# Mutating a minibinder against ATG12

The target is ubiquitin-like protein ATG12 from Demospongiae: MASSTELSSVASPNPSESDDKIVLSLRAAGNAPQLKHKKFAVEKDRSVAWVVQWLCQKLKIEEGETMFVYVQQAFAPPLDTDLETLYKNYGTGDKLVLTYCKTQAWG

The starting minibinder: SNNSNGMGMTPRLMLENIEDQLREYRAKGLSPRIIRRLFRLARRAKRAYRRGDRRTLLRLIYRMRRLAKKLSRDAAEMVEELIYAVEN

The two are predicted to dock like this:
Amino acid sequence: MASSTELSSVASPNPSESDDKIVLSLRAAGNAPQLKHKKFAVEKDRSVAWVVQWLCQKLKIEEGETMFVYVQQAFAPPLDTDLETLYKNYGTGDKLVLTYCKTQAWG
Amino acid sequence: SNNSNGMGMTPRLMLENIEDQLREYRAKGLSPRIIRRLFRLARRAKRAYRRGDRRTLLRLIYRMRRLAKKLSRDAAEMVEELIYAVEN
């Protein structure tokens, strides 16, 4: 039987139910295809570049096409920014909202 | 089905994704009585999940399956994925 010596309460898990993950809420803009599932638990040390690559593979974006990710529909963070940093600065509640679009001009 | 290429979904997130889809259908004016019932079931299912009450969770999401089939293929598929995740 596992010891329950950490009695300081049943831990309040973070929204992803793990301390090493955050919840992304991914929103399509412009002519970008819709995801069937829009919310995911993702390791917080992943980069924006990793999310862009995941989106391209999931949405079957072809090699000649582009994908851009924005925070709060306002600006594109550097691709090497980690998700924990974005969550701390731009998260709302238990989620980080990222908007993806195939073009830089919305539409 | 469950895609775990670095992005995961717990049953709670699956329920939230179903609610997102229901909001889209509600905005389009689709089947408001079915959508209202599905929102109520999803809320109860999230509470059962938080309590660790697997029996109640399964009962609620089986009920959601029947309603989701009347709403759309996409909604039905999302509930089937949730059922699979909870059963396995």

All structures and binding effects here are computed, and only experiments could confirm them.

## Trial 1: arginine 12 to tyrosine

Is arginine 12 to tyrosine an improvement or a regression over the reference, the best design so far?

Prediction: Neither; it performs on par. Binder Arg12, in the first helix, forms a salt bridge with target Asp94, while tyrosine rests against target Pro15 instead. The starting design remains the reference.

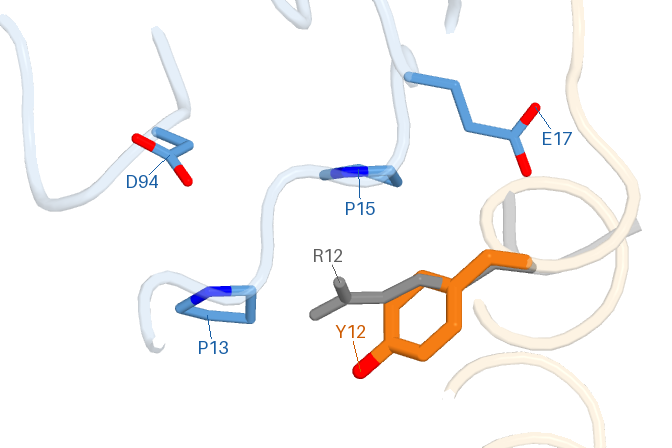
Arginine 12 (gray) to tyrosine (orange), with target Pro13, Pro15, Glu17 and Asp94 in blue. Here and below, any dashes link polar atoms that lie close in one sampled model; some don't hold up in repeat predictions, and the text doesn't count them.

## Trial 2: arginine 12 to asparagine

Is arginine 12 to asparagine a gain or a loss for binding?

Prediction: Seemingly neither. Asparagine makes no lasting contact, and binder Tyr49 loses its hydrogen bond and packing with target Glu17. The bridge to target Asp94 appears dispensable, though Arg12 stays.

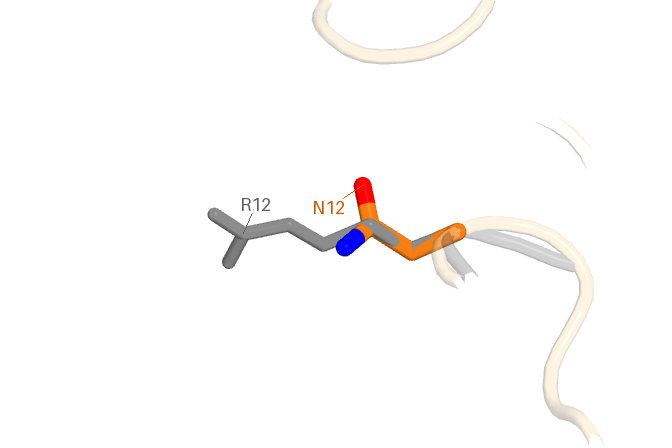
Arginine 12 to asparagine, with the old binder overlaid on the new pose and no target residue near enough to draw.

## Trial 3: leucine 13 to isoleucine

Does leucine 13 to isoleucine strengthen the binder's hold?

Prediction: Yes, it strengthens binding. Binder Leu13, in the first helix, sits against target strand residues Val23, Phe40 and Ala41. Isoleucine keeps these and adds target Lys39, although binder Met7 loses target Val51. Branching nearer the backbone may fit this largely hydrophobic patch better. The mutation is carried forward.

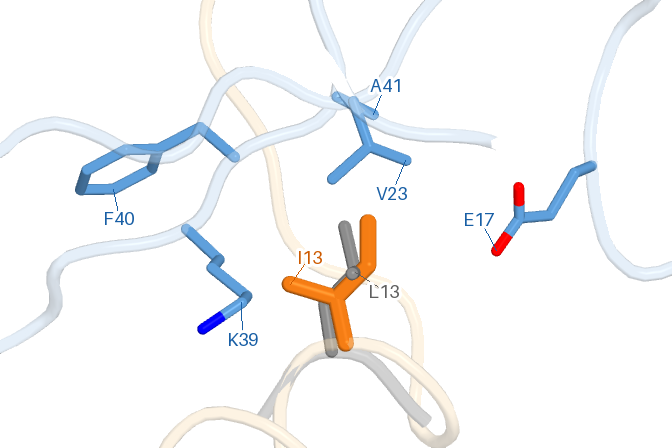
Leucine 13 to isoleucine, with target Glu17, Val23, Lys39, Phe40 and Ala41.

## Trial 4: serine 4 to tyrosine, asparagine 5 to lysine

Do serine 4 to tyrosine and asparagine 5 to lysine improve or worsen binding?

Prediction: Neither; the pair matches the reference. In the binder's opening loop, Ser4 and Asn5 only graze target Trp54 and Trp50, respectively. Tyrosine leans on target Gln57, and lysine finds no stable partner. Neither is kept.

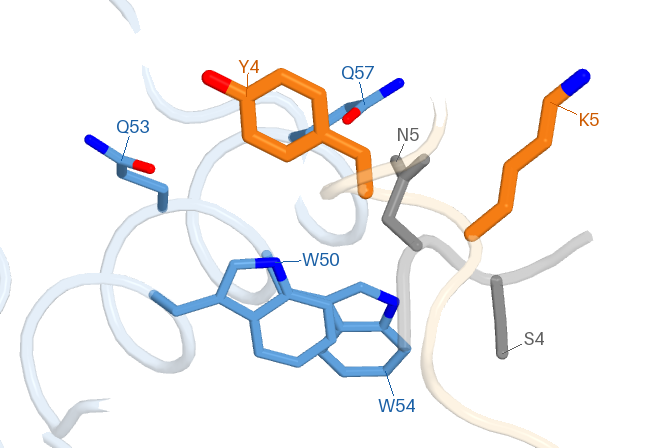
Serine 4 to tyrosine and asparagine 5 to lysine, the old binder overlaid on the new pose, with target Trp50, Gln53, Trp54 and Gln57.

## Trial 5: arginine 12 to tyrosine, arginine 26 to leucine

Is arginine 12 to tyrosine with arginine 26 to leucine a gain or a loss?

Prediction: Seemingly a wash. Replacing binder Arg12 removes both its bridge to target Asp94 and a possible repulsion from target Lys95, effects that may cancel. Binder position 26 has no lasting contact before or after. The reference stands.

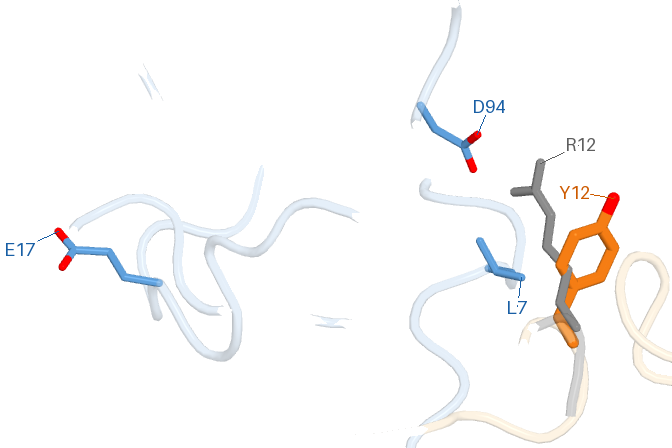
Arginine 12 to tyrosine, with target Leu7, Glu17 and Asp94.

## Trial 6: tyrosine 49 to glutamine

Does tyrosine 49 to glutamine tighten binding?

Prediction: No, binding stays roughly where it was. In the current reference, Tyr49 in the binder's second helix has no firm contact, and glutamine merely brushes target Asn14. Binder Thr10 gains packing with target Ser16, and binder Arg12 a bridge to target Glu17, without evident benefit. Tyr49 stays.

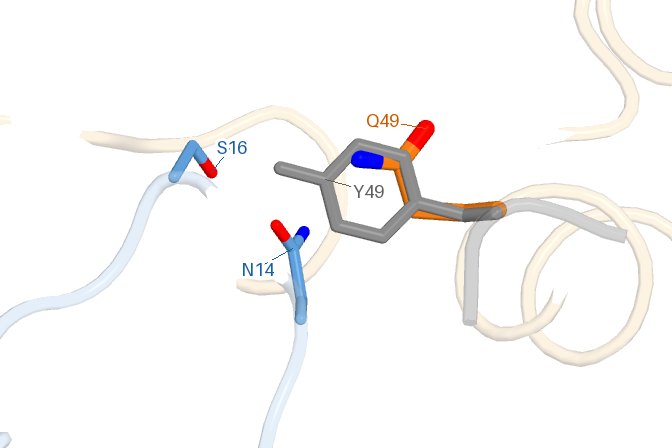
Tyrosine 49 to glutamine, with target Asn14 and Ser16.

## Trial 7: arginine 12 to glutamine

Is arginine 12 to glutamine an improvement or a regression?

Prediction: Neither; it is on par. Glutamine gives up arginine's interactions with target Asp94 and Lys95, and the binder shifts on the target. Charge again seems optional here, and the reference is unchanged.

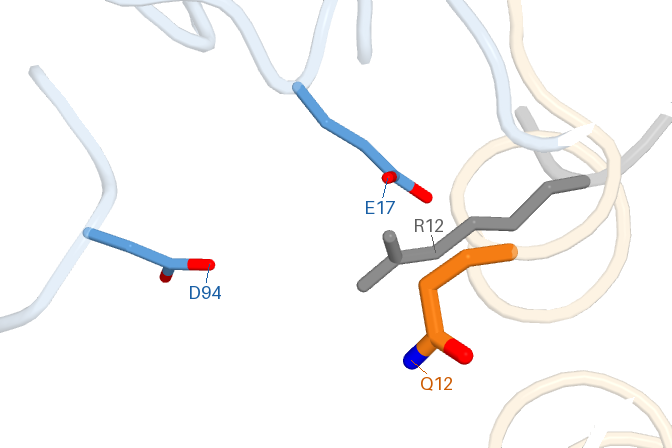
Arginine 12 to glutamine, with target Glu17 and Asp94.

## Trial 8: aspartate 20 to glutamine

Does binding gain or lose from aspartate 20 to glutamine?

Prediction: Seemingly it loses. Binder Asp20, in the first helix, forms a salt bridge with target Lys39, whereas neutral glutamine only skims target Lys38 and Lys39. Binder Arg23 also ends up near that positive Lys39. Lost attraction and added repulsion probably outweigh new packing between binder Met78 and target His37. Asp20 stays.

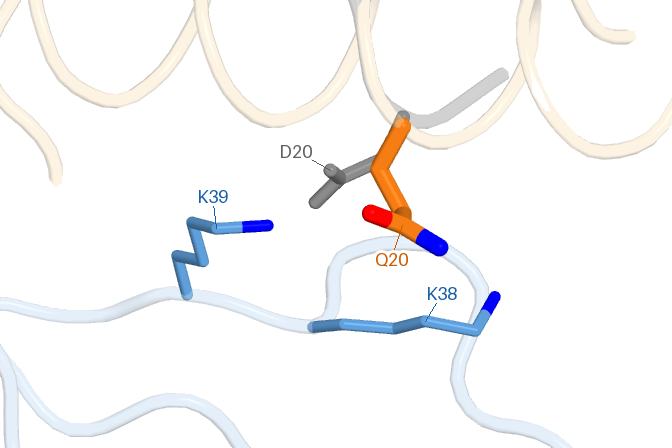
Aspartate 20 to glutamine, with target Lys38 and Lys39.

## Trial 9: glutamate 24 to leucine, methionine 78 to tyrosine

Do glutamate 24 to leucine and methionine 78 to tyrosine strengthen the hold?

Prediction: No, binding gets weaker. Leucine cannot keep binder Glu24's salt bridge to target Lys38. In the binder's fourth helix, Tyr78 presses against target Lys36 and His37, which methionine only grazes, and hydrogen bonds to the Lys36 backbone. The lost bridge may dominate, but neither mutation is tested alone. Both are dropped.

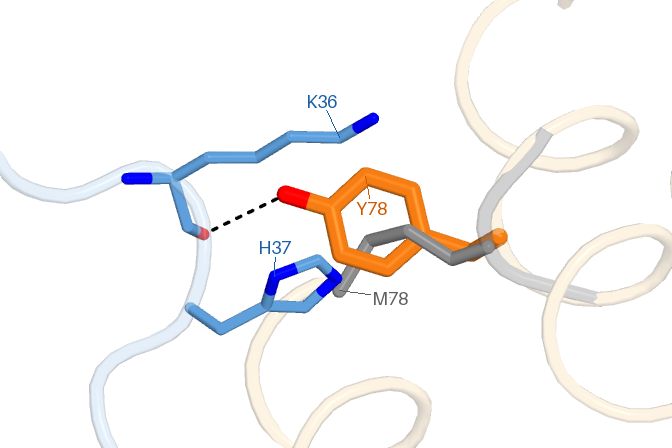
Methionine 78 to tyrosine, with target Lys36 and His37.

## Trial 10: glycine 8 to tyrosine, arginine 51 to lysine

Is glycine 8 to tyrosine with arginine 51 to lysine an improvement or a regression?

Prediction: An improvement. Binder loop residue Gly8 makes a backbone-to-backbone hydrogen bond with target Ala41. Tyrosine preserves it, lies against target Lys21, Ala41 and Glu43, and hydrogen bonds to Glu43. Binder Met78 also settles against target Lys36. Binder position 51 has no lasting contact either way, so tyrosine is the likelier cause, though this trial cannot separate them. Both mutations enter the reference.

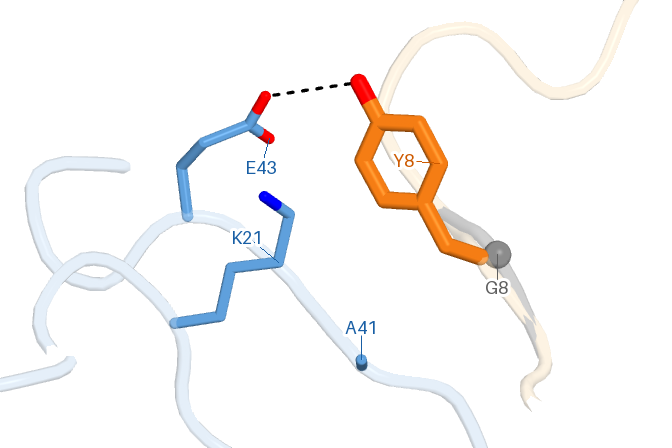
Glycine 8 to tyrosine, with target Lys21, Ala41 and Glu43.

## Trial 11: tyrosine 8 to leucine, glutamate 81 to glutamine

Is tyrosine 8 to leucine with glutamate 81 to glutamine a gain or a loss?

Prediction: Seemingly a loss. Leucine keeps the backbone bond and touches target Lys21, but loses the ring's other contacts. In the binder's fourth helix, Glu81's hydrogen bond to target His37 fades to a light touch, and Met78 leaves target Lys36. Either mutation could be responsible, and neither is kept.

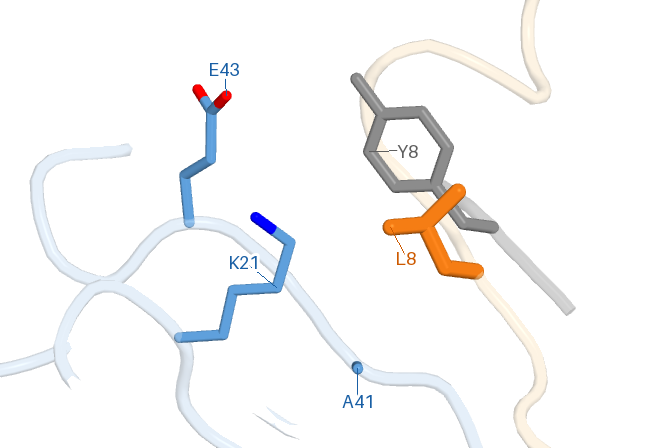
Tyrosine 8 to leucine, with target Lys21, Ala41 and Glu43.

## Trial 12: asparagine 5 to aspartate, isoleucine 13 to alanine

Do asparagine 5 to aspartate and isoleucine 13 to alanine tighten binding?

Prediction: No, it weakens. Binder Asp5 turns a faint touch on target Trp54 into packing and a hydrogen bond, but alanine retains only target Phe40 of isoleucine's partners. The binder shifts, gaining some packing elsewhere while its Glu24 and Glu77 lose bridges to target Lys38 and Lys36. An underfilled hydrophobic patch is a plausible cause, though not isolated. The reference stands.

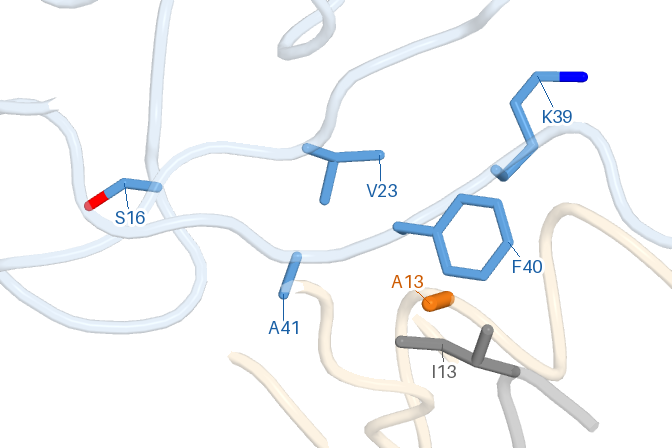
Isoleucine 13 to alanine, with target Ser16, Val23, Lys39, Phe40 and Ala41.

## Trial 13: isoleucine 13 to lysine

Is isoleucine 13 to lysine an improvement or a regression?

Prediction: A large regression. The variant cannot be placed reliably on the target, so its contacts are unknown. A positive charge is probably costly where isoleucine meets target Val23 and Phe40, beside Lys39. Binder Ile13 stays.

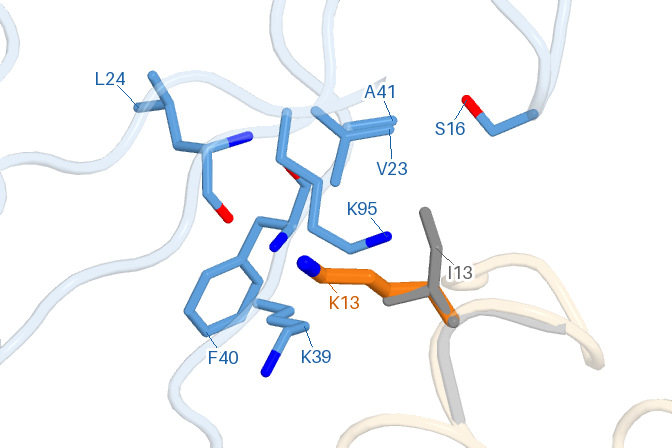
Isoleucine 13 to lysine, overlaid on the earlier design's pose, with target residues including Val23, Lys39 and Phe40.

## Trial 14: asparagine 17 to aspartate

Is asparagine 17 to aspartate a gain or a loss?

Prediction: Seemingly a large loss. Binder Asn17, in the first helix, nestles against target His37 and Lys39 and hydrogen bonds to the backbone of Lys38 and Lys39. Aspartate loses the His37 contact and the Lys39 bond, perhaps because it lacks the amide's hydrogen bond donor. Binder Glu24 and Met78 also lose their contacts, although binder Glu81 gains a bridge to target Lys36. Asn17 stays.

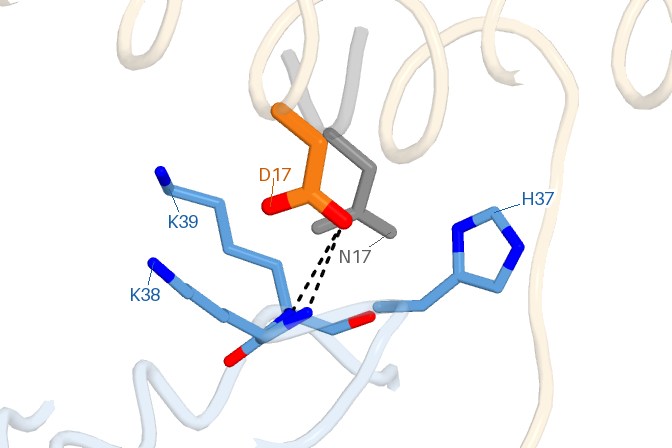
Asparagine 17 to aspartate, with target His37, Lys38 and Lys39.

## Trial 15: methionine 7 to leucine, isoleucine 13 to arginine

Do methionine 7 to leucine and isoleucine 13 to arginine strengthen the hold?

Prediction: No, binding gets far weaker. Binder loop residue Met7 ordinarily lies among target Leu24, Phe40, Val42, Trp50 and Trp54, but this variant has no dependable bound arrangement. The earlier lysine result suggests that charge at binder position 13 could suffice, leaving leucine's effect unknown. Both are dropped.

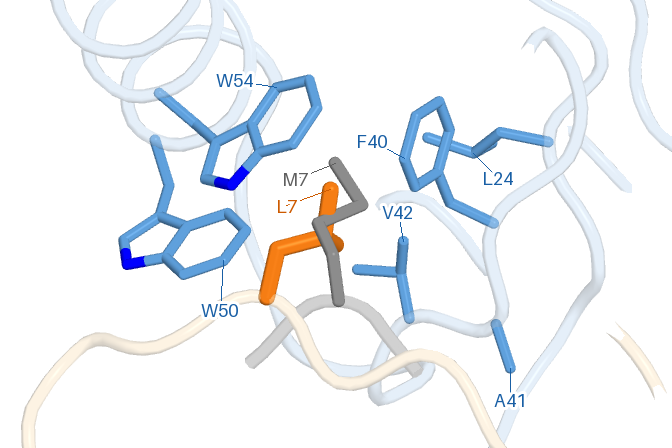
Methionine 7 to leucine, with target Leu24, Phe40, Ala41, Val42, Trp50 and Trp54.

## Trial 16: glutamate 16 to asparagine

Does glutamate 16 to asparagine improve or worsen binding?

Prediction: Neither; it matches the reference. Binder Glu16 bridges to target Lys95 but also sits near negative Asp94, so its net contribution may be small. Asparagine just brushes target Lys39. Binder Glu81 gains a bridge to target Lys36, while binder Tyr8 loses its bond to target Glu43. Glu16 stays.

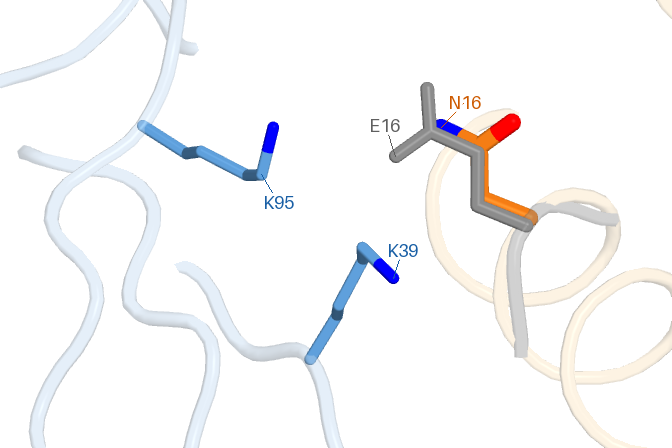
Glutamate 16 to asparagine, with target Lys39 and Lys95.

## Trial 17: asparagine 17 to tryptophan

Does binding gain or lose from asparagine 17 to tryptophan?

Prediction: Seemingly it loses heavily. Tryptophan touches target His37 but forfeits asparagine's bonds to the target backbone. The binder moves, probably to accommodate the bulky ring: its Asp20 and Glu24 lose their bridges, and its Glu16 switches from target Lys95 to Lys39. The mutation is dropped.

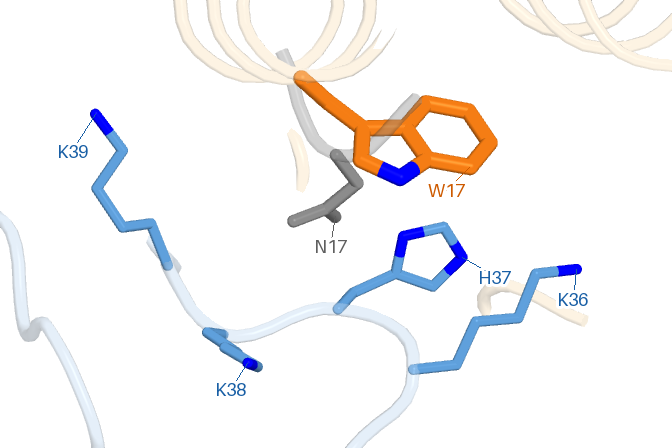
Asparagine 17 to tryptophan, with target Lys36, His37, Lys38 and Lys39.

## Trial 18: arginine 12 to tyrosine

Does arginine 12 to tyrosine strengthen the current reference's hold?

Prediction: No, binding stays about the same. The bridge to target Asp94 and the nearness to Lys95 go, and tyrosine finds no lasting partner. The binder shifts and its Met78 leaves target Lys36, apparently at little cost. Arg12 stays.

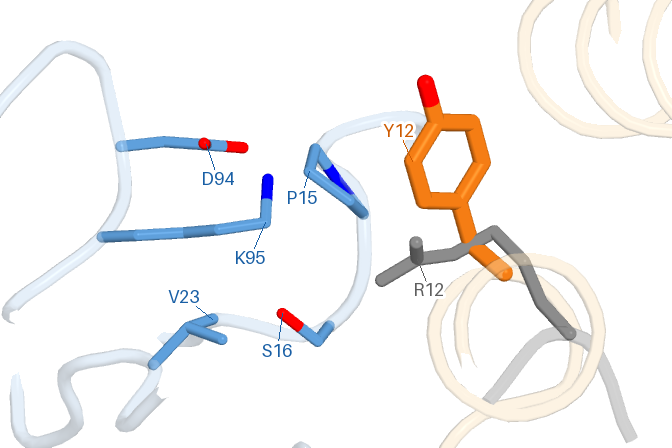
Arginine 12 to tyrosine, with target Pro15, Ser16, Val23, Asp94 and Lys95.

## What the predictions favor

The best design carries leucine 13 to isoleucine, glycine 8 to tyrosine and arginine 51 to lysine. Its interface is confidently modelled, and it is predicted to bind far better than the start.

Its sequence: SNNSNGMYMTPRIMLENIEDQLREYRAKGLSPRIIRRLFRLARRAKRAYRKGDRRTLLRLIYRMRRLAKKLSRDAAEMVEELIYAVEN

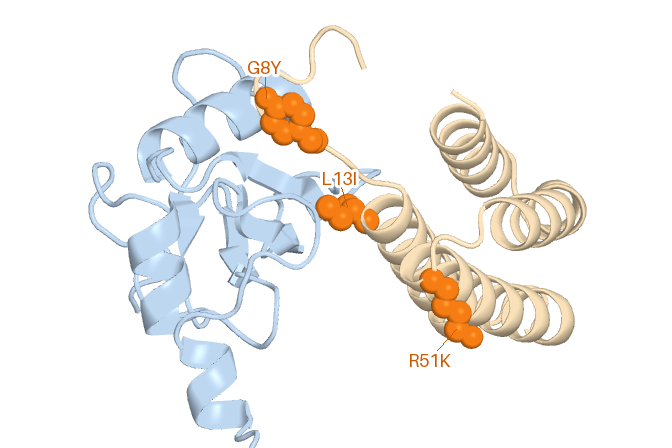
The final complex, target pale blue and binder pale orange, with side chains that differ from the start as orange spheres.

The predictions favor a binder that covers the target's strand surface around Phe40 and Ala41. Binder position 13 does best with isoleucine among the residues tried. Binder Met7 supplies hydrophobic packing, and Tyr8 adds ring packing and a hydrogen bond to its backbone pairing, though neither position is tested alone.

Along target Lys36 to Lys39, the predictions favor a small amide at binder position 17 to bond with the backbone, and a negative charge at 20 and probably 24. Binder Glu77, Met78 and Glu81 meet the same stretch, while positions 12, 16 and 49 tolerate the substitutions tried.

They disfavor positive charge, and probably a very small side chain, at binder position 13, an acid or bulky ring at 17, and neutralizing the acids that face target Lys38 and Lys39.